Researcher: The target is a response regulator receiver domain protein from Nitrososphaeria.

Target sequence: MQSSNSVVRNRKVVMICEDEQELLDLYSRVLGLKYDVIKVCSGAECIHEYLEKKAKGSPVDLLFLDYKLGDMLGDDVAKKIKKMNGIKIILISAYNLDEPTKNELIENKYIEKYLQKPIRMKQIIQVAAEAI

Starting minibinder: KPTYAWLIRAFESELADSQAELARLLRAGDRSAAGEHDLAFVTGTIRFLKTRIKRFKRRLREQEARGEPPN

The two are predicted to dock like this:
């Protein structure tokens, strides 16, 4: 057992949920500089990984969550995670969600912030630093 | 699902930004641990982007050679 790693967590953990592999790899590369990154490619996998980490006492500190996933919509994922005592979620979308939808998600604390694709890597770095 | 053309444009934009950042870091000449870390990270990011852009361009040419419409 590596004593320092088993007792003290040194790096924040960021999960990225994105079903397009090239974007997932790009986001993961950029965030991997400062964070331990968990990559998931579906809503179901995202929820499963969140629950597993929570159960093991190894929590996820921040989730970047794409809105349109192959199996689910990201707002549904955010709502399910929030019901389970939640984490900070940054919703990313190629779609221009209308203001009532964005306002509902933010005012009810389902998400911290909404980002419209395309997202620049400087922006994802800045948003992660501000949220953690 | 993004097309290869879209991916190329997006990754080329990030490459241009990373190359500009590399130039800035080299001019600054910060030899501290933080400066060296930033330099290594940006250098690796440039390599990552170039490798993916080359692959995307190859894949796009293969699609066009087969007469397939872009995704």
């Amino acid at each position: 057992m590596q004593s320092s790693n088993s007792v003290v967590r040194n790096r924040k953990v960021v999960m990225i949920c994105e079903d397009e592999q090239e974007l997932l790899d790009l986001y993961s590369r950029v965030l991997g500089l400062k964070y331990d990154v968990i990559k998931v490619c579906s809503g179901a996998e995202c929820i499963h990984e969140y629950l597993e980490k929570k159960a093991k006492g190894s929590p996820v500190d921040l989730l970047f969550l794409d809105y349109k996933l192959g199996d689910m919509l990201g707002d549904d994922v955010a709502k399910k995670i929030k019901k389970m005592n939640g984490i900070k979620i940054i919703l990313i979308s190629a779609y221009n969600l209308d203001e009532p939808t964005k306002n509902e998600l933010i005012e009810n604390k389902y998400i911290e912030k909404y980002l419209q694709k395309p997202i620049r890597m400087k922006q994802i770095i800045q948003v992660a630093a501000e949220a953690i | 699902k993004p097309t290869y053309a879209w991916l190329i444009r997006a990754f080329e934009s990030e490459l241009a930004d990373s190359q500009a950042e590399l130039a800035r870091l080299l001019r600054a000449g910060d030899r501290s641990a933080a400066g060296e870390h930033d330099l290594a990270f940006v250098t690796g990011t440039i390599r990552f982007l170039k490798t993916r852009i080359k692959r995307f361009k190859r894949r796009l040419r293969e699609q066009e050679a087969r007469g397939e419409p872009p995704n």

Modeller: The structures and every gain or loss in binding are computational predictions, and none has been confirmed by measurement.

Researcher: What does D17Q do, in the binder's first helix?

Modeller: Predicted binding is weaker, so the starting sequence remains the working design. D17 forms a salt bridge with target R120, whereas the neutral glutamine rests against target K122. Binder S13 and E14 also lose their polar links to target R120 and M121, which suggests that the aspartate helps hold this group of interactions together.

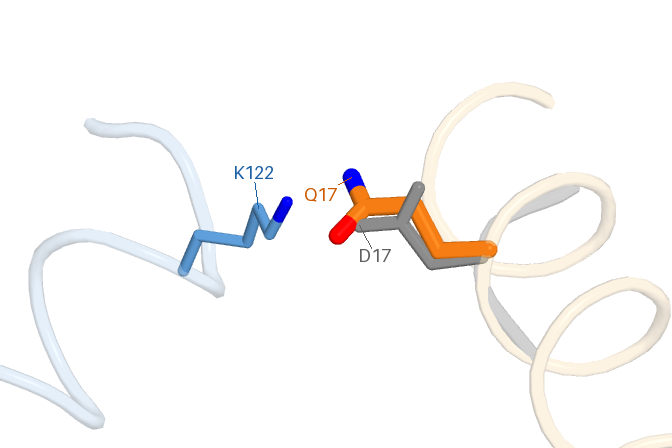
D17Q near target K122, with the old binder laid onto the new pose, the old side chain in gray, the new one in orange and the target residue in blue. Only one of the repeated predictions is pictured each time, with dashes for its possible hydrogen bonds; the text follows the consensus of the predictions, so the two can differ.

Researcher: And G44Y, in the second helix?

Modeller: It underperforms in silico. The backbone of G44 hydrogen bonds to target R29. Tyrosine also makes a hydrogen bond to that arginine and lies against it, so the contacts alone do not explain the loss. Possibly the absence of a side chain lets the helix approach R29 more comfortably.

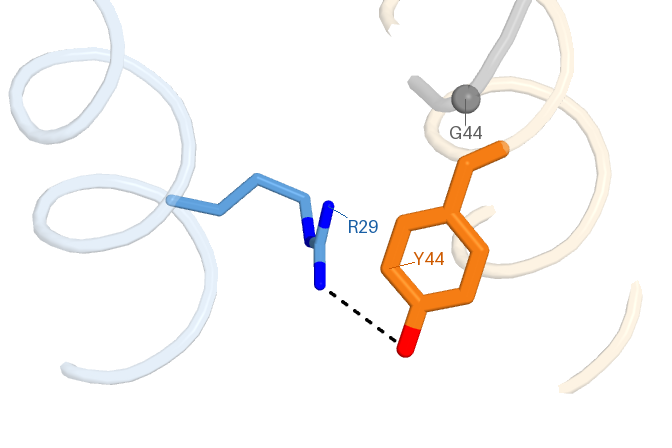
G44Y beside target R29.

Researcher: How does F11M fare in the first helix?

Modeller: This variant comes out behind in the prediction. The F11 ring lies against target E22 and L26, while methionine reaches only L26. Binder S13 and E14 lose polar links to the target's R120 and M121, although binder D17 gains a salt bridge with target K122. A flexible chain probably fills this site less well than a broad, rigid ring.

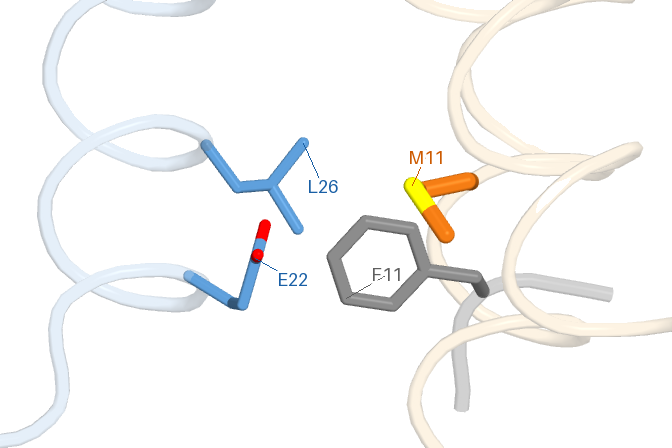
F11M with target E22 and L26.

Researcher: What about reversing a charge in the first helix with R9D?

Modeller: Predicted binding is improved, and R9D enters the working design. Neither residue makes a lasting contact with the target, so the effect appears indirect. Binder E14 gains contact with target V30 while losing its polar links to R120 and M121. Binder D38 meets target L33, and binder S13 exchanges a backbone hydrogen bond to target R120 for one through its side chain. These rearrangements give no clear reason for the gain.

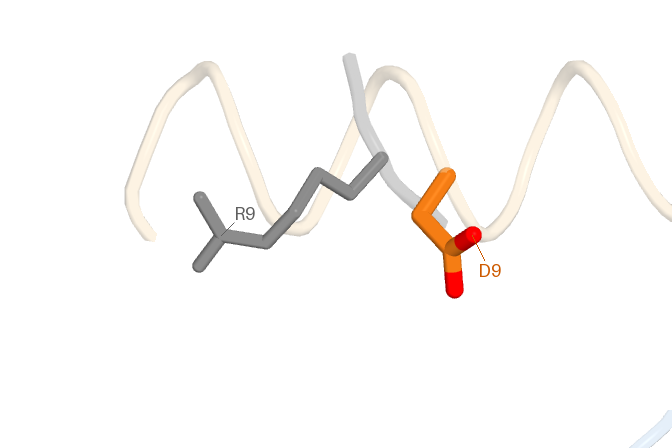
R9D, with no target residue close enough to be drawn.

Researcher: What happens at the next position with A10L?

Modeller: Predicted binding is essentially unchanged from the R9D working design, so alanine stays. A10 has no stable partner, while leucine reaches P118 in a target loop. The binder shifts, its K1 gains a salt bridge with target E20, and its E14 leaves target L26 and V30. The gains and losses may simply cancel.

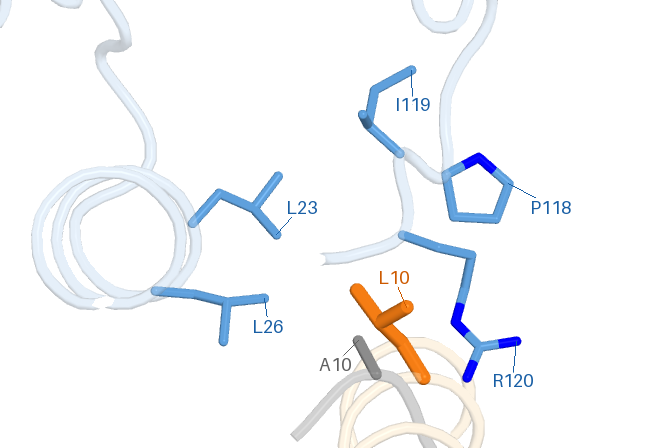
A10L among target L23, L26, P118, I119 and R120.

Researcher: How does L7F, also in the first helix, compare?

Modeller: It is less likely to bind, by the model. In the working design L7 rests against target E22. Phenylalanine keeps that contact and adds target L23, but binder P2 loses target E20, and binder S13 and E14 lose their respective links to target R120 and L26. The larger ring seems to gain its contact at the expense of the fit elsewhere.

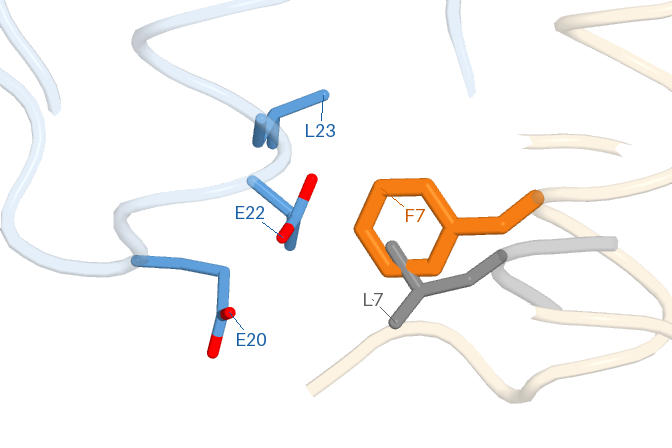
L7F with target E20, E22 and L23.

Researcher: And the opposite exchange, F56L, in the second helix?

Modeller: The prediction puts it about level with the working design, which keeps F56. Both side chains lie against target E22, though binder R52 loses some packing against that glutamate. An aromatic ring appears unnecessary here, since a smaller hydrophobic side chain serves about as well.

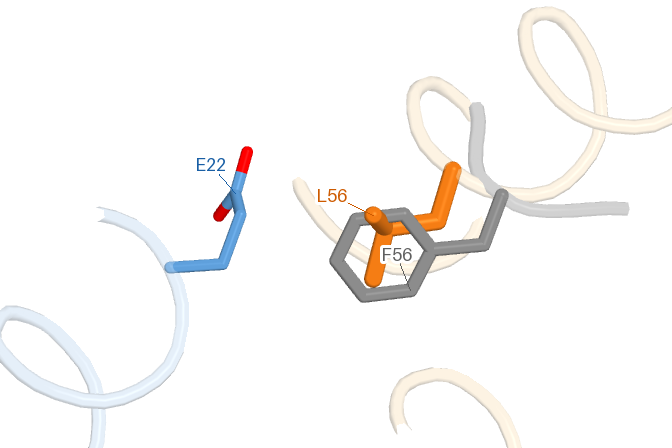
F56L beside target E22.

Researcher: Returning to position 44, what does G44M give?

Modeller: Predicted binding is much weaker. The glycine's backbone hydrogen bond to target R29 disappears, and methionine only grazes that residue. With both an aromatic and a flexible side chain falling behind glycine, I infer that there is little room for bulk here. Tyrosine's own interactions with R29 may account for its milder penalty.

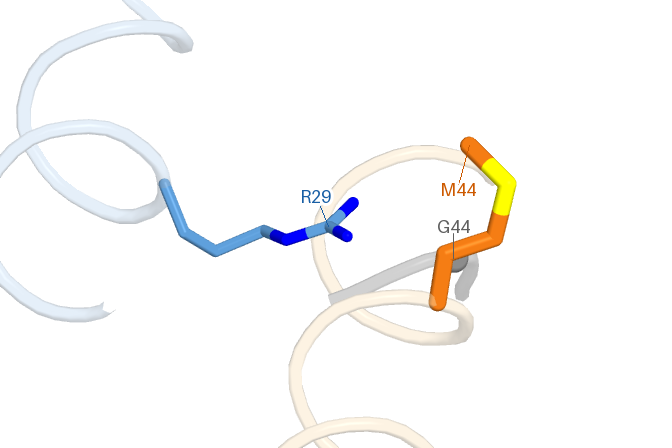
G44M beside target R29.

Researcher: What about D38G, earlier in that helix?

Modeller: The variant underperforms the working design in silico. D38 lies against target L33, and glycine has no side chain to maintain that contact. Binder E14 also leaves target L26 and V30, returning to polar links with R120 and M121. The lost packing could explain the result, as could glycine's tendency to loosen a helix.

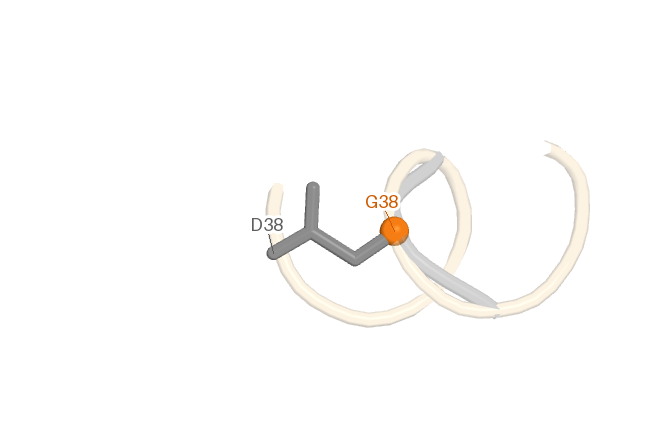
D38G, with the old binder laid onto the new pose and no target residue near enough to be drawn.

Researcher: What is the outcome for L7P?

Modeller: It comes out far behind in the prediction. Leucine's contact with target E22 is gone, and proline finds no consistent partner. The binder shifts, and its P2 separates from target E20. Proline lacks the backbone amide hydrogen that a helix uses, so it may distort the first helix as well as remove packing.

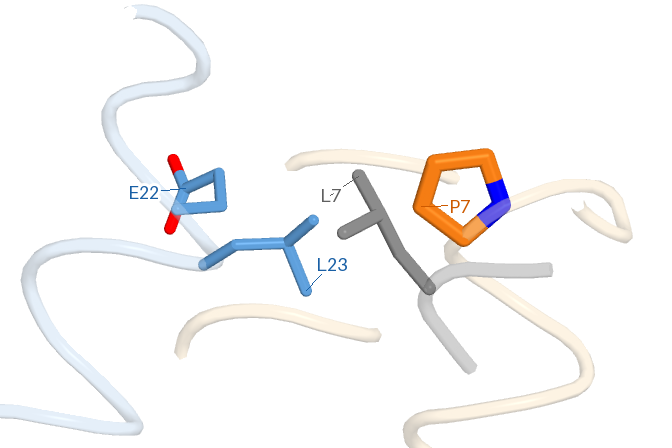
L7P with target E22 and L23.

Researcher: And a polar residue there, L7N?

Modeller: Predicted binding is sharply reduced. Asparagine gives up target E22 and merely brushes L23, while the binder again moves and its P2 loses target E20. Since this happens without proline, a helix kink is unlikely to be the whole story at position 7. Taken together, the substitutions suggest a need for a medium-sized hydrophobic residue that suits a helix.

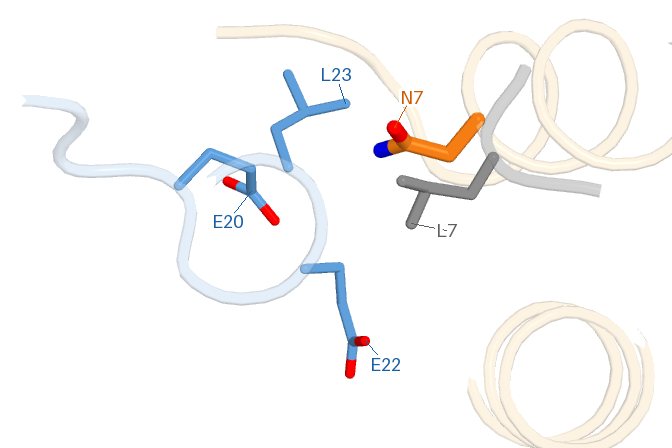
L7N with target E20, E22 and L23.

Researcher: How does P2G fare, in the binder's N-terminal loop?

Modeller: By the model, it is much less likely to bind. P2 sits against E20 in a target loop, whereas glycine holds no lasting contact. The binder changes position, and its E14 comes away from target L26 and V30. Glycine offers less surface and more backbone freedom, which probably leaves this end poorly anchored.

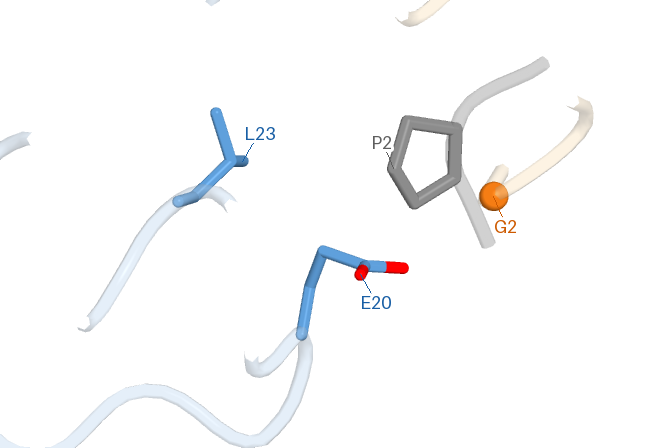
P2G near target E20 and L23.

Researcher: What does F11L do?

Modeller: It underperforms by a wide margin in silico. Phenylalanine spans target E22 and L26, but with leucine the binder cannot be placed reliably on the target, so there are no new contacts to interpret. As methionine also falls short, hydrophobicity alone seems insufficient here, and the ring's size and flat shape probably matter.

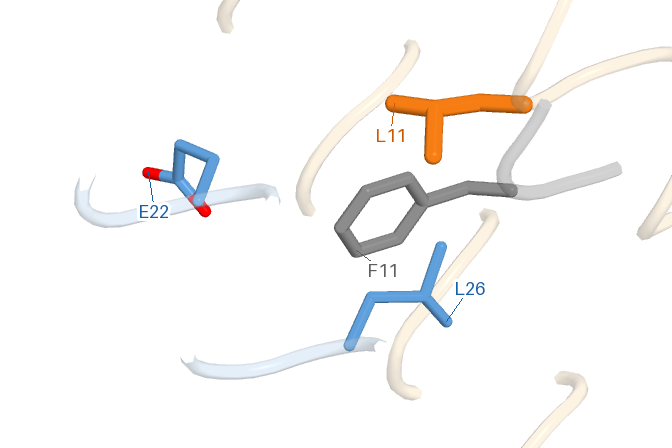
F11L with target E22 and L26.

Researcher: And S13Y, further along the first helix?

Modeller: Predicted binding is reduced. S13 hydrogen bonds to target R120, and tyrosine replaces that bond with packing against the same arginine. Binder E14 loses target L26 and V30, and binder D38 loses target L33, despite some new polar links elsewhere. A small polar side chain appears better suited to this spot beside the target loop.

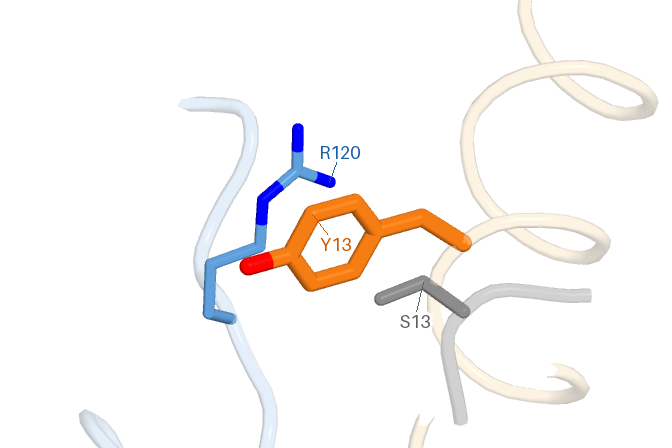
S13Y beside target R120.

Researcher: What about tyrosine at the neighbouring position, E14Y?

Modeller: This variant outperforms the working design in silico, so E14Y is carried forward alongside R9D. E14 lies against target L26, V30 and M121, a nonpolar setting for a charged group. Tyrosine keeps those contacts, adds packing against target R120 and hydrogen bonds to the backbone of target I119. Its ring plausibly suits the hydrophobic patch while its hydroxyl finds a polar partner. Elsewhere, binder K1 gains a salt bridge with target E20, and binder D17 moves from target K122 to M121.

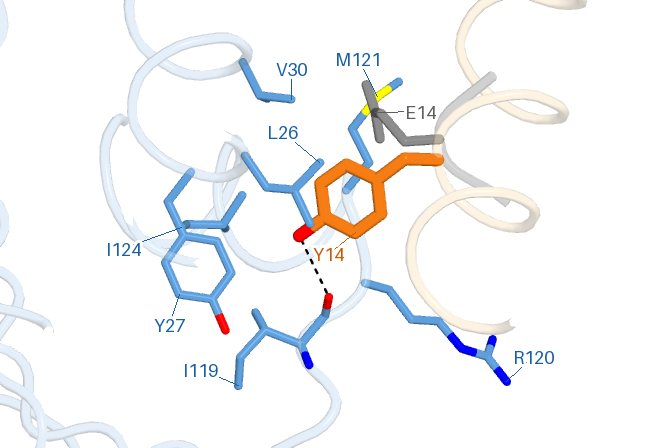
E14Y among target L26, Y27, V30, I119, R120, M121 and I124.

Researcher: One helical turn further on, how does S18D compare?

Modeller: Predicted binding is far weaker than for the working design with R9D+E14Y. S18 only skims target M121, while aspartate presses against it, and the salt bridge from binder K1 to target E20 is lost. The likely cost is that a carboxylate sheds water beside a nonpolar side chain without a compensating charge.

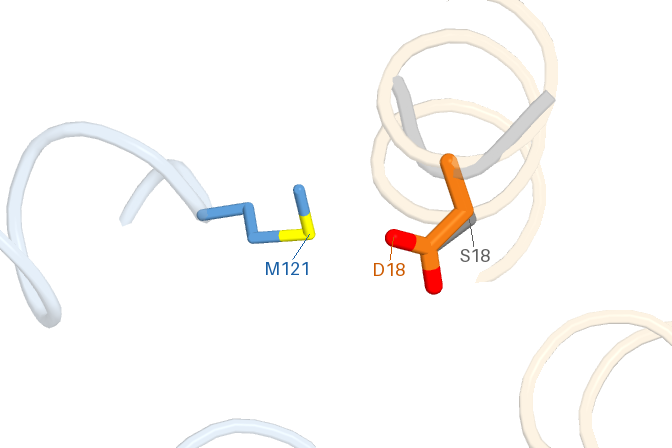
S18D beside target M121.

Researcher: What happens with T45W in the second helix?

Modeller: It falls far behind in the prediction. T45 both hydrogen bonds to target R29 and rests against it. Tryptophan reaches target L26, R29, V30 and M121, but gives up that hydrogen bond. Binder G44 loses its own bond to R29, and binder D38 and F41 lose target L33 and G32, respectively. The large ring probably pushes this stretch of helix out of its preferred position.

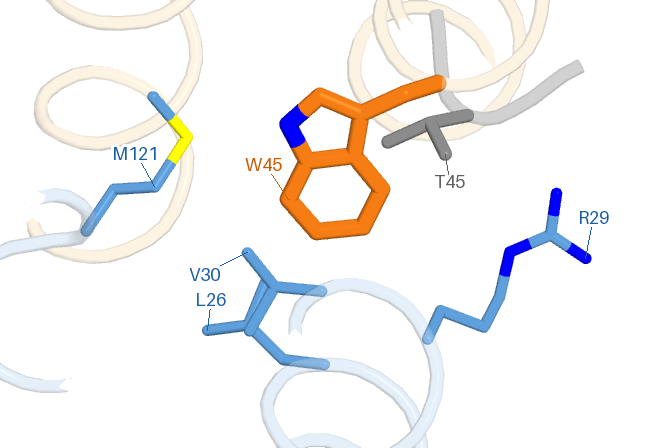
T45W with target L26, R29, V30 and M121.

Researcher: And F48W, on the same helix?

Modeller: Predicted binding is about the same, and F48 stays. Either ring covers target D25, L26 and R29. Binder D17 gains a salt bridge with target R120, while binder R52 loses its packing against target D25. The site seems to accommodate a larger aromatic group without benefiting from it.

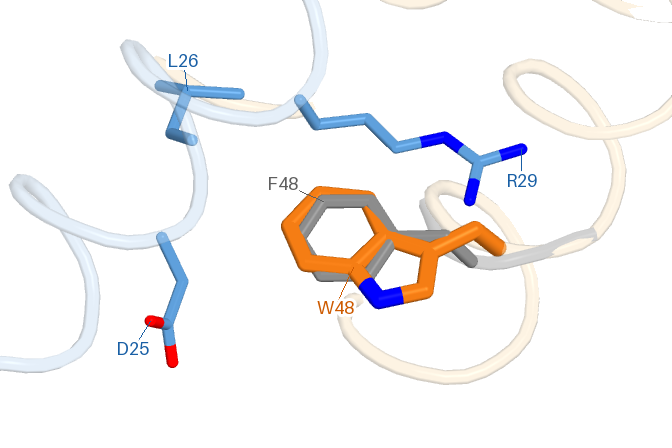
F48W with target D25, L26 and R29.

Researcher: Back in the N-terminal loop, what does P2R give?

Modeller: It comes out roughly even in the prediction, so the working design keeps proline. Arginine preserves the packing against target E20 and adds a salt bridge and a backbone hydrogen bond to it. It also brings positive charge close to target K117, which may offset those gains. Set beside P2G, this suggests that contact with E20 matters more than proline's rigidity itself.

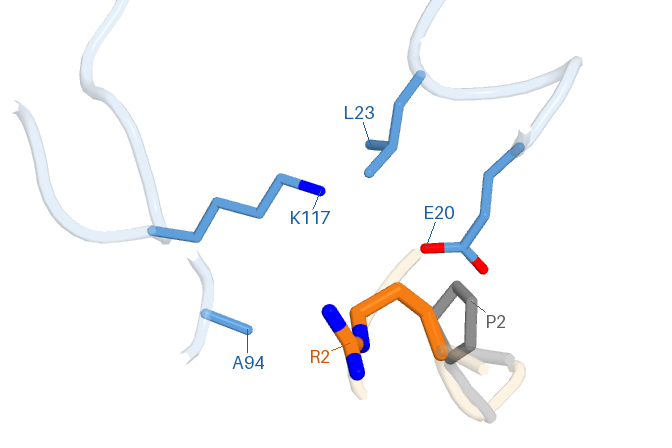
P2R with target E20, L23, A94 and K117.

Researcher: Which design is best overall?

Modeller: It is the one carrying R9D+E14Y, whose predicted binding is much stronger than that of the starting sequence and whose interface is modelled with confidence.

Final sequence: KPTYAWLIDAFESYLADSQAELARLLRAGDRSAAGEHDLAFVTGTIRFLKTRIKRFKRRLREQEARGEPPN

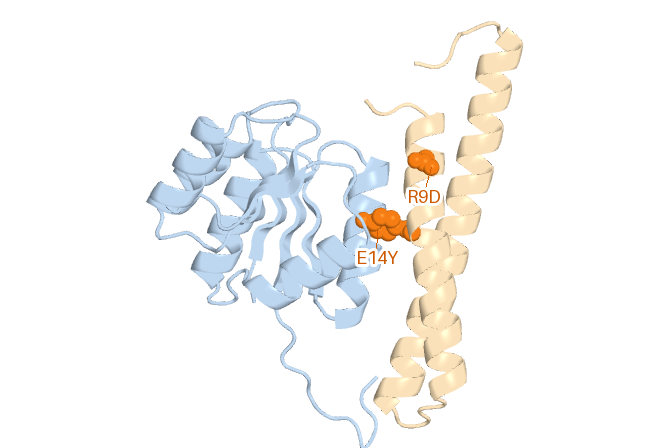
The whole final complex, with the target in pale blue, the binder in pale orange and the side chains of R9D+E14Y as orange spheres.

Researcher: What does this target want from a binder?

Modeller: The predictions favor aromatic side chains over the target surface around L26. On the binder's first helix, that means phenylalanine at 11 and tyrosine at 14, where it also covers target V30 and M121 and bonds to the I119 backbone. They favor leucine at 7, a residue at 2 that can hold target E20, and serine at 13 and 18. Aspartate is preferred to glutamine at 17, at least in the starting sequence, and to arginine at 9, for reasons the contacts leave open.

On the second helix, the favored arrangement has G44 and T45 hydrogen bonding to target R29, D38 against target L33, an aromatic ring at 48, and phenylalanine or leucine at 56. In the modelled complex, binder W6 and F41 add packing, while binder K1, R52 and R55 pair with the acidic stretch of target E20, E22 and D25, although no variant tests those binder positions.

The predictions argue against bulk at binder positions 13, 44 and 45, a negative charge at 18, glycine at 2 or 38, proline, asparagine or phenylalanine at 7, and removal of the ring at 11. They favor added contact where the side chain matches the local chemistry and leaves both helices seated on the target.